The patch of the target that the binder covers mixes greasy and charged ground. At its middle lies a loop with an isoleucine, threonines, an asparagine and two aromatic residues. Around it sit lysines on two different helices, an acidic residue at the start of a helix, and a leucine-glutamate pair. The target is a DsrE family protein from Bacteroidota, and the binder is a 69-residue minibinder that lays two helices across this patch. Every structure and every binding outcome here is a computer prediction; nothing has been measured in the laboratory.

Target sequence: MKNIKLLLLFVLLATSTNLFAQKKQHKIVFQFTNANDTMQQKAFVKQLENLTEYWPKAKYEVVLYNQGIELLMITNTFYLERLTALKNKGVQFLICENTLKNRKLSKDIFVKELVAYIPAGIAEIVEKQEQGWSYIKGGF
Starting binder sequence: QLEEDEQDFRQYARHVLRLLRQLRKRIRSSGGDGDDDDEYIIRRLEKQFERNAKRMYRRIQRQRQQQQQ

Modelled complex:
């Protein structure tokens, strides 16, 4: 009887710590709309590196629209190695298809291994916030 | 600062040229003889690379002159 009660208390304590740890998973959606120069890209890459180091198990989405899609254009990706490392840590880079349609851009111009596509960048940001993700404006 | 910017420039140029070669191979292997749309995409990317590389090079040259004062 007493050994069973002690075992049940241990199980309750173990399950409580697991539930408490799961409440700390952060989910962050970044808006990034301007990748035109090296200073903007460097600042944003540094933000992502700082957060992925601080919360290595968090979920990260980067929504790229307007001029932000240029972060992952072949000729405008100034920090390819660092962005690749971030992708390997689980950061998702999402390019807005409406931006591509409006600017008549081919998907061939992007770094294929790093990118995925979503229909509408603004809608993704809204939907993620409704799902409990925190929002950060990327870069300056 | 100058060393970092010079390394950034070399890495950028190396990666862009590699990725442009890979893109040309993909377009050719997908069964095209390189139509006008494919050539336009590549030419536009090459112009953008030249613009970006020239801007980075000019920044480096200004830093070198400031360091030599």
């Amino acid at each position: 009887m007493k050994n069973i009660k002690l075992l049940l208390l241990f199980v309750l304590l173990a399950t409580s710590t697991n539930l408490f740890a799961q409440k700390k998973q952060h989910k962050i959606v970044f808006q990034f709309t301007n990748a035109n120069d090296t200073m903007q890209q460097k600042a944003f890459v540094k933000q992502l590196e700082n957060l992925t180091e601080y919360w290595p198990k968090a979920k990260y989405e980067v929504v790229l629209y307007n001029q932000g899609i240029e972060l992952l254009m072949i000729t405008n990706t100034f920090y390819l190695e660092r962005l690749t490392a971030l992708k390997n840590k689980g950061v998702q880079f999402l390019i807005c298809e409406n931006t591509l349609k409006n600017r008549k851009l081919s998907k061939d111009i992007f770094v294929k291994e790093l990118v995925a596509y979503i229909p509408a960048g603004i809608a993704e940001i809204v939907e993620k916030q409704e799902q409990g993700w925190s929002y950060i404006k990327g870069g300056f | 600062q100058l060393e970092e910017d010079e390394q950034d420039f070399r890495q950028y140029a190396r990666h862009v040229l590699r990725l442009l070669r890979q893109l040309r191979k993909r377009i050719r292997s997908s069964g095209g003889d390189g139509d006008d749309d494919d050539e336009y995409i590549i030419r536009r990317l090459e112009k953008q690379f030249e613009r970006n590389a020239k801007r980075m090079y000019r920044r480096i040259q200004r830093q070198r002159q400031q360091q030599q004062q």

In the starting model, helix 1 of the binder carries most of the contact. Its Glu4 forms a salt bridge with target Lys42, Tyr12 hydrogen-bonds to the backbone of target Thr75 and packs on Thr75 and Phe78, and His15 sits on target Leu80 and Glu81. Val16, Leu19 and Leu20 cover target Ile74, Leu23 reaches target Asp108, and Arg26 lies near the like-charged Lys112. From helix 2, Leu45, Gln48, Asn52 and Met56 complete the cover over Thr75, Phe78 and Ile109. This is the first working design; an edit is kept only if the predicted binding improves.

The first mutant carries L23D. Binder Leu23, late in helix 1, packs against target Asp108. Does the L23D variant hold on to the target more tightly?

Result: Seemingly not; its predicted grip loosens greatly, and the working design stays. The model no longer settles on a dependable pose, so no new contacts can be read. A likely reason is charge: the edit sets an acid beside an acid.

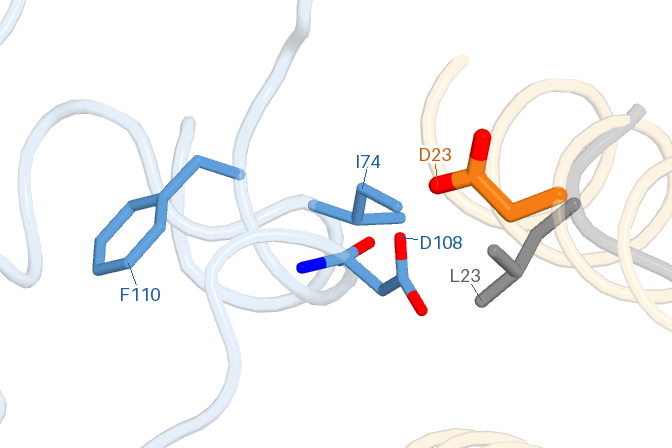
L23D laid onto the earlier design's pose, with the old side chain in gray, the new one in orange and target residues Ile74, Asp108 and Phe110 in blue. Dashes in these pictures mark polar contacts in a single prediction; only those that persist from model to model count as bonds in the text.

The next mutant pairs L20Y with L23A. In the working design, binder Leu20 packs on target Ile74, and Leu23, one turn along helix 1, packs on Asp108. Summarise the binding consequence of the L20Y and L23A variant for the target.

Result: Strongly reduced binding, by prediction; neither edit is kept. The pose is too uncertain to give contacts. Alanine offers far less surface than leucine, which may matter, but the pair cannot show which edit does the harm.

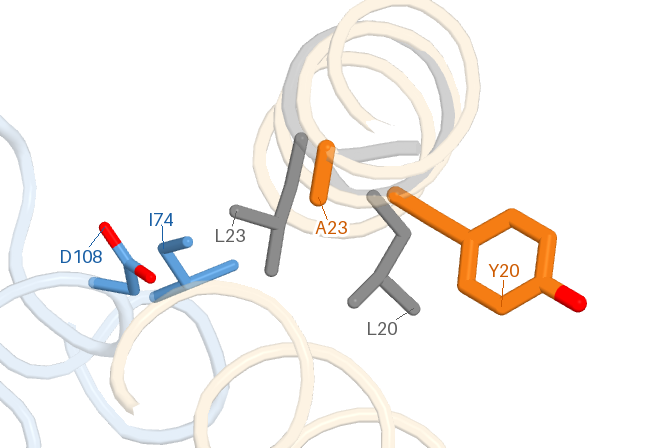
L20Y and L23A laid onto the earlier design's pose, beside target Ile74 and Asp108.

Another mutant joins D8F to L23A. Binder Asp8, early in helix 1, only grazes target Tyr79, while Leu23 packs on Asp108. Rank D8F with L23A against the working design: which binds the target more strongly?

Result: The working design is predicted to bind much more strongly, and it stays. Again no trustworthy pose emerges. The loss of leucine's bulk at position 23 is a plausible contributor, though the share owed to D8F stays unknown.

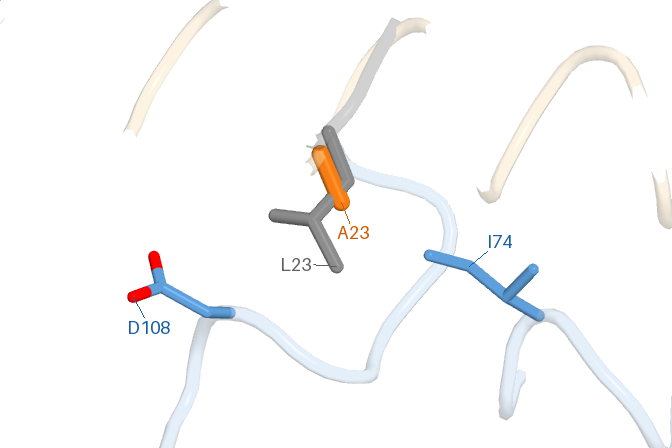
The L23A edit laid onto the earlier design's pose, near target Ile74 and Asp108.

L19Y comes alone. Binder Leu19, in the middle of helix 1, packs on target Ile74. Does the L19Y variant hold on to the target more tightly?

Result: Seemingly not; its predicted grip loosens, and the edit is dropped. Tyr19 still packs on Ile74, but Leu20 loses its contact with Ile74 and Leu23 loses Asp108. The larger ring probably crowds its leucine neighbours off the surface.

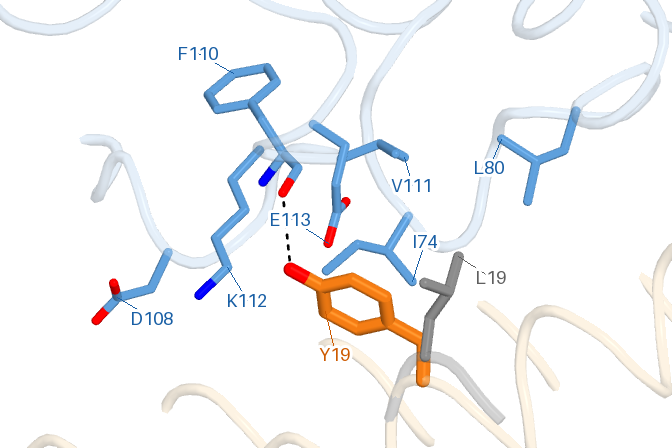
L19Y in close-up, with target Ile74, Leu80, Asp108, Phe110, Val111, Lys112 and Glu113.

In the next mutant, Y12F comes with R59L. Binder Tyr12 hydrogen-bonds to the backbone of target Thr75 and packs on Thr75 and Phe78; Arg59, far along helix 2, just brushes target Thr38. Summarise the binding consequence of the Y12F and R59L variant.

Result: Much reduced binding is predicted, and the working design is unchanged. No reliable pose remains. Phenylalanine keeps the ring but lacks the hydroxyl needed for the old hydrogen bond, which may explain part of the loss; R59L could also contribute.

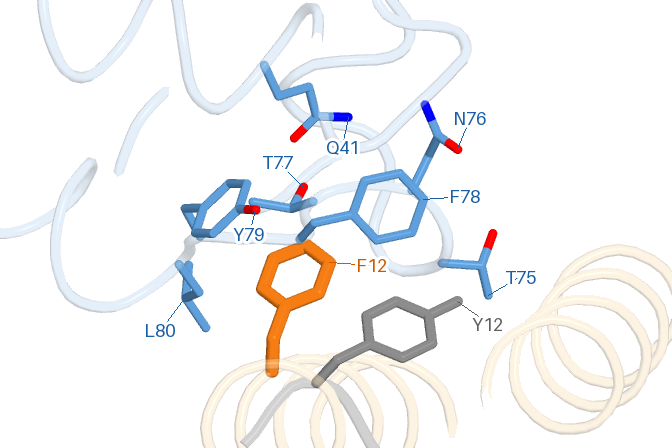
Y12F laid onto the earlier design's pose, among target Gln41, Thr75, Asn76, Thr77, Phe78, Tyr79 and Leu80.

Now L23A stands by itself. The leucine it replaces packs on target Asp108. Rank L23A against the working design: which binds the target more strongly?

Result: The working design does, by a wide predicted margin, and it is retained. With no confident placement, there are no new contacts to describe. Here the edit is isolated: trimming Leu23 to alanine is enough to cause a large predicted loss, probably because too little greasy surface remains.

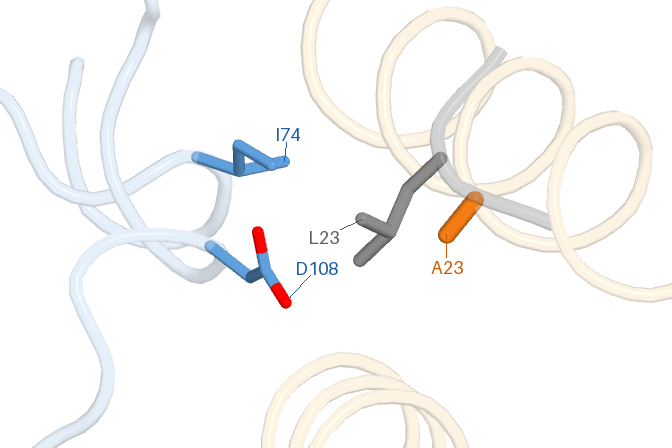
L23A on its own, laid onto the earlier design's pose, with target Ile74 and Asp108.

L20N replaces a single leucine of helix 1, one that packs on target Ile74. Does the L20N variant hold on to the target more tightly?

Result: Seemingly not; the predicted grip is far looser, and Leu20 stays. The model finds no convincing pose. Asparagine's polar amide is a poor partner for the purely greasy Ile74, which is the likeliest reason.

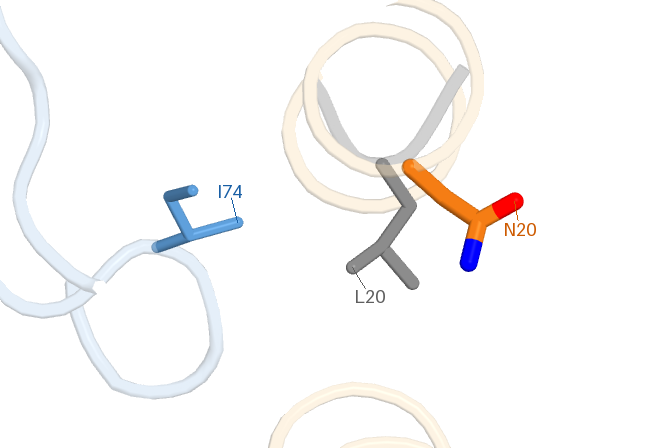
L20N laid onto the earlier design's pose, facing target Ile74.

On helix 2, L45F swaps one greasy side chain for another. Binder Leu45 packs on target Thr75 and Ile109. Summarise the binding consequence of the L45F variant for the target.

Result: Sharply reduced binding, as modelled; the edit is not carried forward. No pose can be trusted, so the fate of the two contacts is unclear. Phenylalanine's rigid ring is bulkier than leucine and may not fit here.

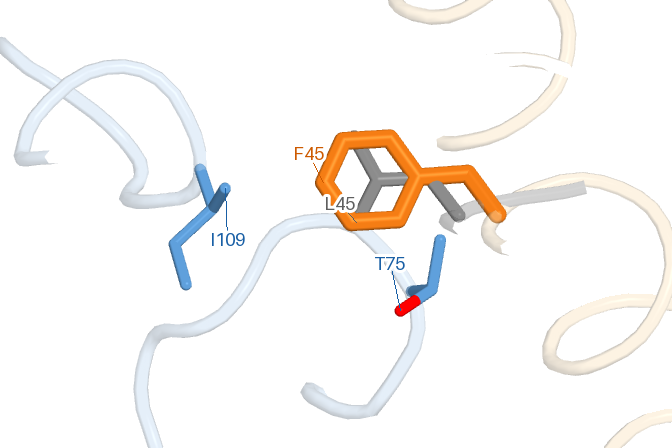
L45F in close-up, with target Thr75 and Ile109.

The same position takes a different side chain in L45M. The starting point is again Leu45, on target Thr75 and Ile109. Rank L45M against the working design: which binds the target more strongly?

Result: The variant appears stronger in the prediction and becomes the new working design. Met45 keeps Thr75 and Ile109 and adds packing on Ile74. Methionine's long, flexible chain probably reaches further without the stiffness of a ring.

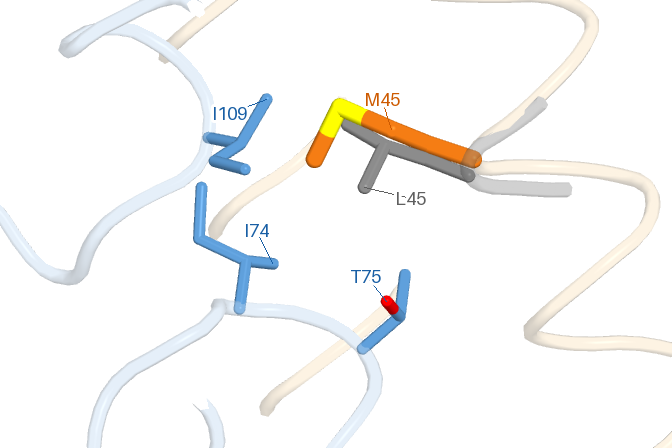
L45M in close-up, with target Ile74, Thr75 and Ile109.

With Met45 in place, the next mutant brings D38K and I41L together. Binder Asp38, at the start of helix 2, lies close to target Asp108, acid near acid. Ile41, one turn on, barely reaches Ser106 and Ile109. Does the D38K and I41L variant hold on to the target more tightly?

Result: Seemingly yes, by prediction, and both edits join the working design. Lys38 forms a salt bridge with Asp108, and Leu41 packs on Ile109, while His15 gives up its packing on Glu81. Turning a like-charge pair into an opposite-charge one is a sensible explanation, but the two edits are not separated.

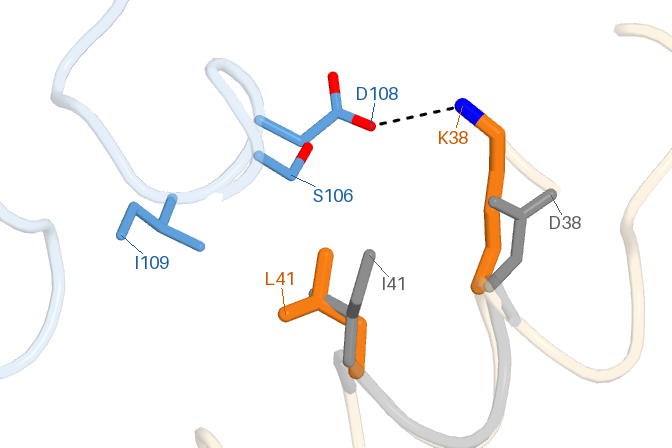
D38K and I41L in close-up, with target Ser106, Asp108 and Ile109.

Y12N returns to helix 1. In the current working design, binder Tyr12 hydrogen-bonds to the backbone of target Thr75 and packs on Thr75, Thr77 and Phe78. Summarise the binding consequence of the Y12N variant.

Result: Reduced binding is expected, and Tyr12 stays. Asn12 hydrogen-bonds to the backbone of Thr77, Tyr79 and Leu80 but packs only on Phe78. Elsewhere, Asp5 takes over the salt bridge to Lys42 from Glu4, Asp8 pairs with target Arg82, His15 hydrogen-bonds to Glu81, and Val16 leaves Thr75. The added polar contacts seemingly do not repay the loss of the large aromatic ring.

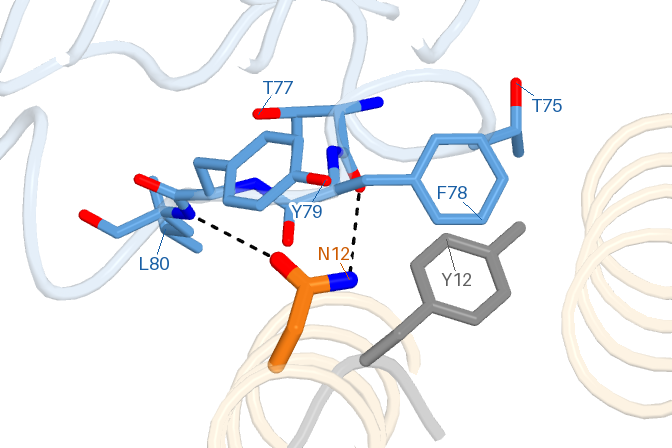
Y12N in close-up, with target Thr75, Thr77, Phe78, Tyr79 and Leu80.

Q11L and Y40A arrive as a pair. Binder Gln11, on helix 1, hardly meets target Glu81, and Tyr40, on helix 2, has no steady contact with the target. Rank Q11L with Y40A against the working design: which binds the target more strongly?

Result: The variant appears stronger by prediction, and both edits are kept. Yet Leu11 still only skims Glu81, and Ala40 touches nothing steadily. Asp8 now packs on Tyr79, while Gln48 loses its hydrogen bond to Thr75. These contacts do not explain the gain, nor can it be assigned to either edit.

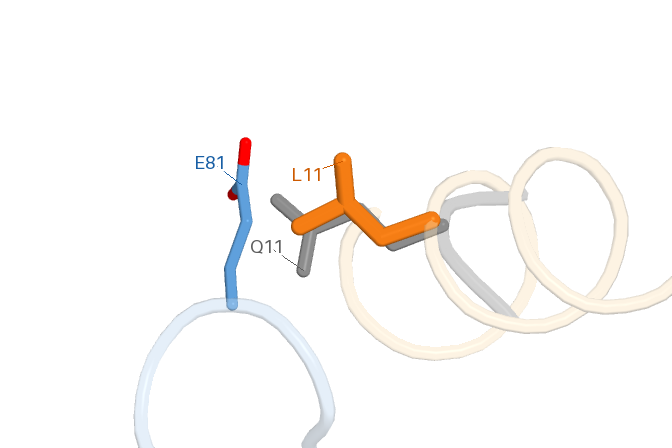
The Q11L edit in close-up, with target Glu81.

The next mutant combines L19Y with L41Y. Binder Leu19 packs on target Ile74, and Leu41, itself a replacement for the original isoleucine, packs on Ile109. Does the L19Y and L41Y variant hold on to the target more tightly?

Result: Seemingly not; the predicted grip is much weaker, and both leucines stay. Tyr19 packs on Ile74 and Thr75, and Tyr41 keeps Ile109, but the whole pose shifts. Glu4 and Asp8 now pair with Arg82 and Asp5 with Lys42, while Val16 and Leu20 leave Ile74 and Leu23 leaves Asp108. Two bulky rings may push the helices out of place, though their shares cannot be told apart.

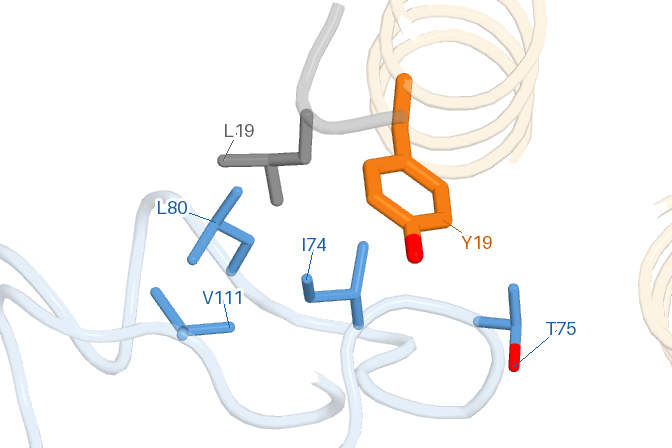
The L19Y edit in close-up, with target Ile74, Thr75, Leu80 and Val111.

L41Y appears again, this time with L23E. Binder Leu23 packs on target Asp108, and Leu41 packs on Ile109. Summarise the binding consequence of the L23E and L41Y variant.

Result: Greatly reduced binding, according to the model; the working design stands. No firm pose survives. Glutamate would bring a negative charge towards Asp108, a likely penalty, but L41Y may add its own.

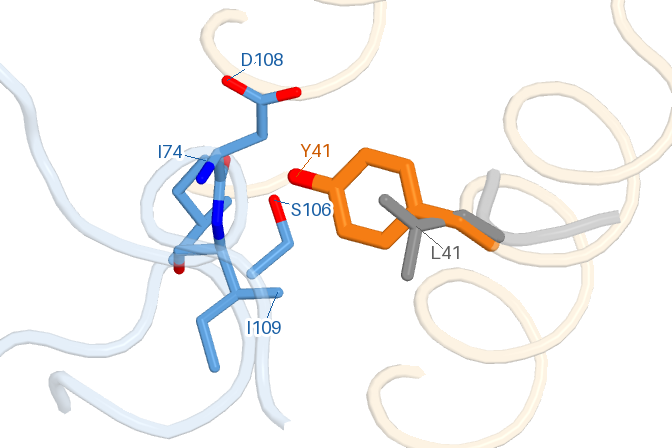
The L41Y edit in close-up, with target Ile74, Ser106, Asp108 and Ile109.

L19H gives position 19 a smaller, more polar ring than tyrosine. The leucine there packs on target Ile74. Rank L19H against the working design: which binds the target more strongly?

Result: Neither; they look about equal in the prediction, so the edit is not adopted. His19 still packs on Ile74 and gains a hydrogen bond to target Glu113, while Leu20 loses its packing on Ile74. The new polar contact perhaps offsets the lost greasy one.

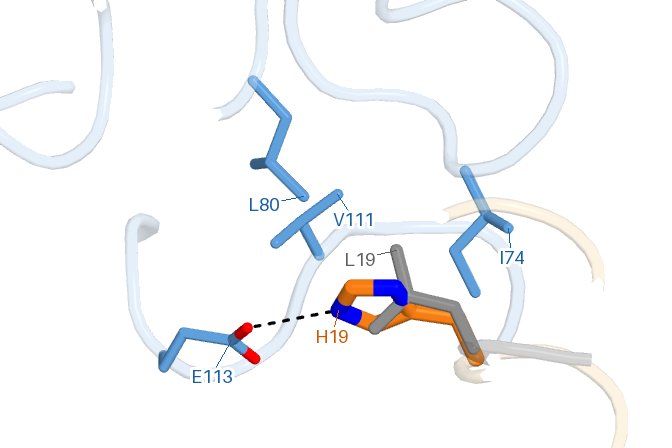
L19H in close-up, with target Ile74, Leu80, Val111 and Glu113.

E4Q and D5Q together remove two negative charges near the start of helix 1. Binder Glu4 forms a salt bridge with target Lys42, and Asp5 lies at the edge of the same lysine. Does the E4Q and D5Q variant hold on to the target more tightly?

Result: Seemingly not; the predicted grip loosens, and the acids stay. The binder adopts a different pose in which neither glutamine has a steady target contact. Glutamine is neutral and cannot form a salt bridge with Lys42, a probable cause, though the pair does not say which acid matters more.

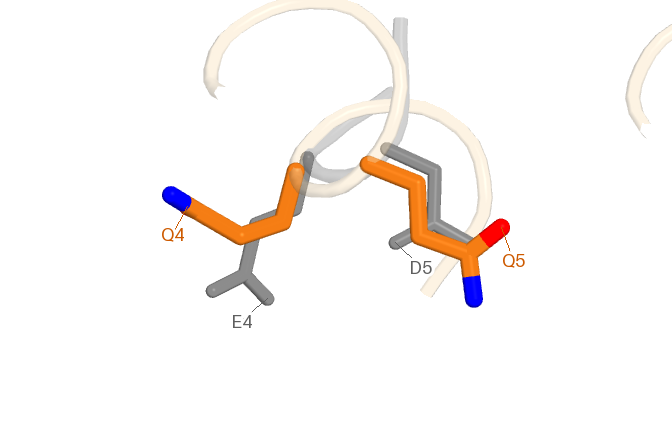
E4Q and D5Q, with the old binder laid onto the new pose and no target residue close enough to be drawn.

The next mutant joins Y12K to M56Q. Binder Tyr12 hydrogen-bonds to the backbone of target Thr75 and packs on Thr75, Thr77 and Phe78; Met56, on helix 2, also packs on Phe78. Summarise the binding consequence of the Y12K and M56Q variant.

Result: Heavily reduced binding is predicted, and neither edit is kept. The model offers no pose worth reading. Both edits replace side chains that cover Phe78 with more polar ones, which plausibly weakens the greasy contact, but their effects remain entangled.

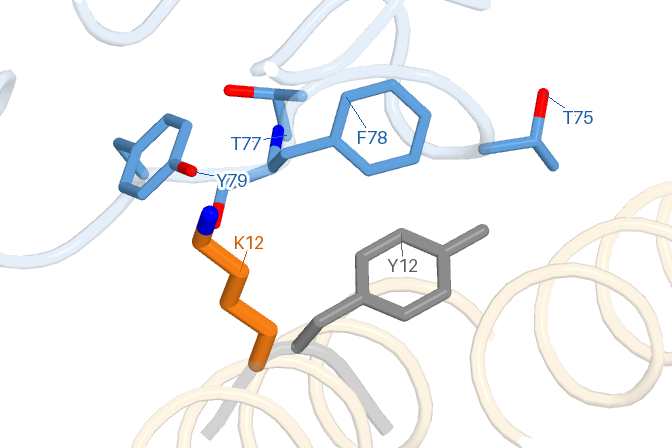
The Y12K edit laid onto the earlier design's pose, with target Thr75, Thr77, Phe78 and Tyr79.

The last mutant is H15I. Binder His15, on helix 1, packs on target Leu80 and Glu81. Rank H15I against the working design: which binds the target more strongly?

Result: The working design is predicted to bind far more strongly, and His15 stays. No dependable pose is found. Isoleucine can cover Leu80 but has no polar group to offer Glu81, which may be what is missed.

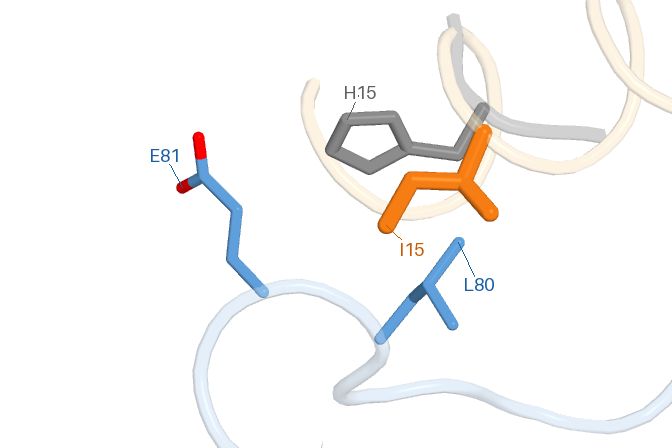
H15I laid onto the earlier design's pose, with target Leu80 and Glu81.

The overall best is therefore the working design as it stands after Q11L and Y40A, which also carries L45M, D38K and I41L. It is predicted to bind far better than the starting design, with a confident modelled interface.

Final binder sequence: QLEEDEQDFRLYARHVLRLLRQLRKRIRSSGGDGDDDKEALIRRMEKQFERNAKRMYRRIQRQRQQQQQ

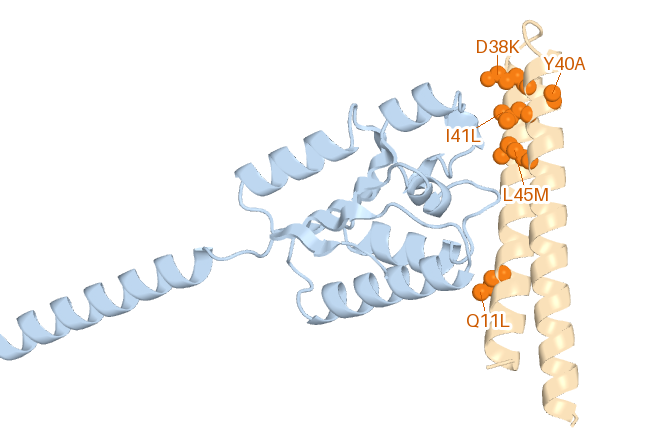
The whole final complex, with the target in pale blue, the binder in pale orange and the side chains that differ from the start as orange spheres.

What does this target want from a binder? The predictions favor a greasy ridge on helix 1, facing Ile74 and Asp108. Position 23 calls for leucine: alanine or aspartate alone brings a large predicted loss, and glutamate fares no better in a pair. Position 20 also favors leucine; asparagine fails there, while tyrosine is tested only beside L23A. Position 19 is more tolerant, since histidine roughly matches leucine, but tyrosine is best avoided.

Position 12 wants tyrosine, which joins a broad ring to a hydrogen bond with the Thr75 backbone. Asparagine alone is worse, and phenylalanine and lysine fail in pairs. Position 15 favors histidine over isoleucine beside Leu80 and Glu81. Near Lys42, the predictions favor keeping acids at positions 4 and 5, though these are tested only together.

On helix 2, position 45 wants a flexible greasy chain: methionine beats leucine, and phenylalanine does badly. Lysine at 38, facing Asp108, and leucine at 41, on Ile109, are favored as a pair. Tyrosine at 41 looks risky, but it is never tried alone. Leucine at 11 and alanine at 40 help together for reasons the contacts do not reveal. Met56 on Phe78 seems worth keeping, with the doubt that its only replacement comes alongside Y12K. Above all, the predictions warn against placing acids next to Asp108, polar groups against Ile74, or stiff bulk where leucine or methionine already fits.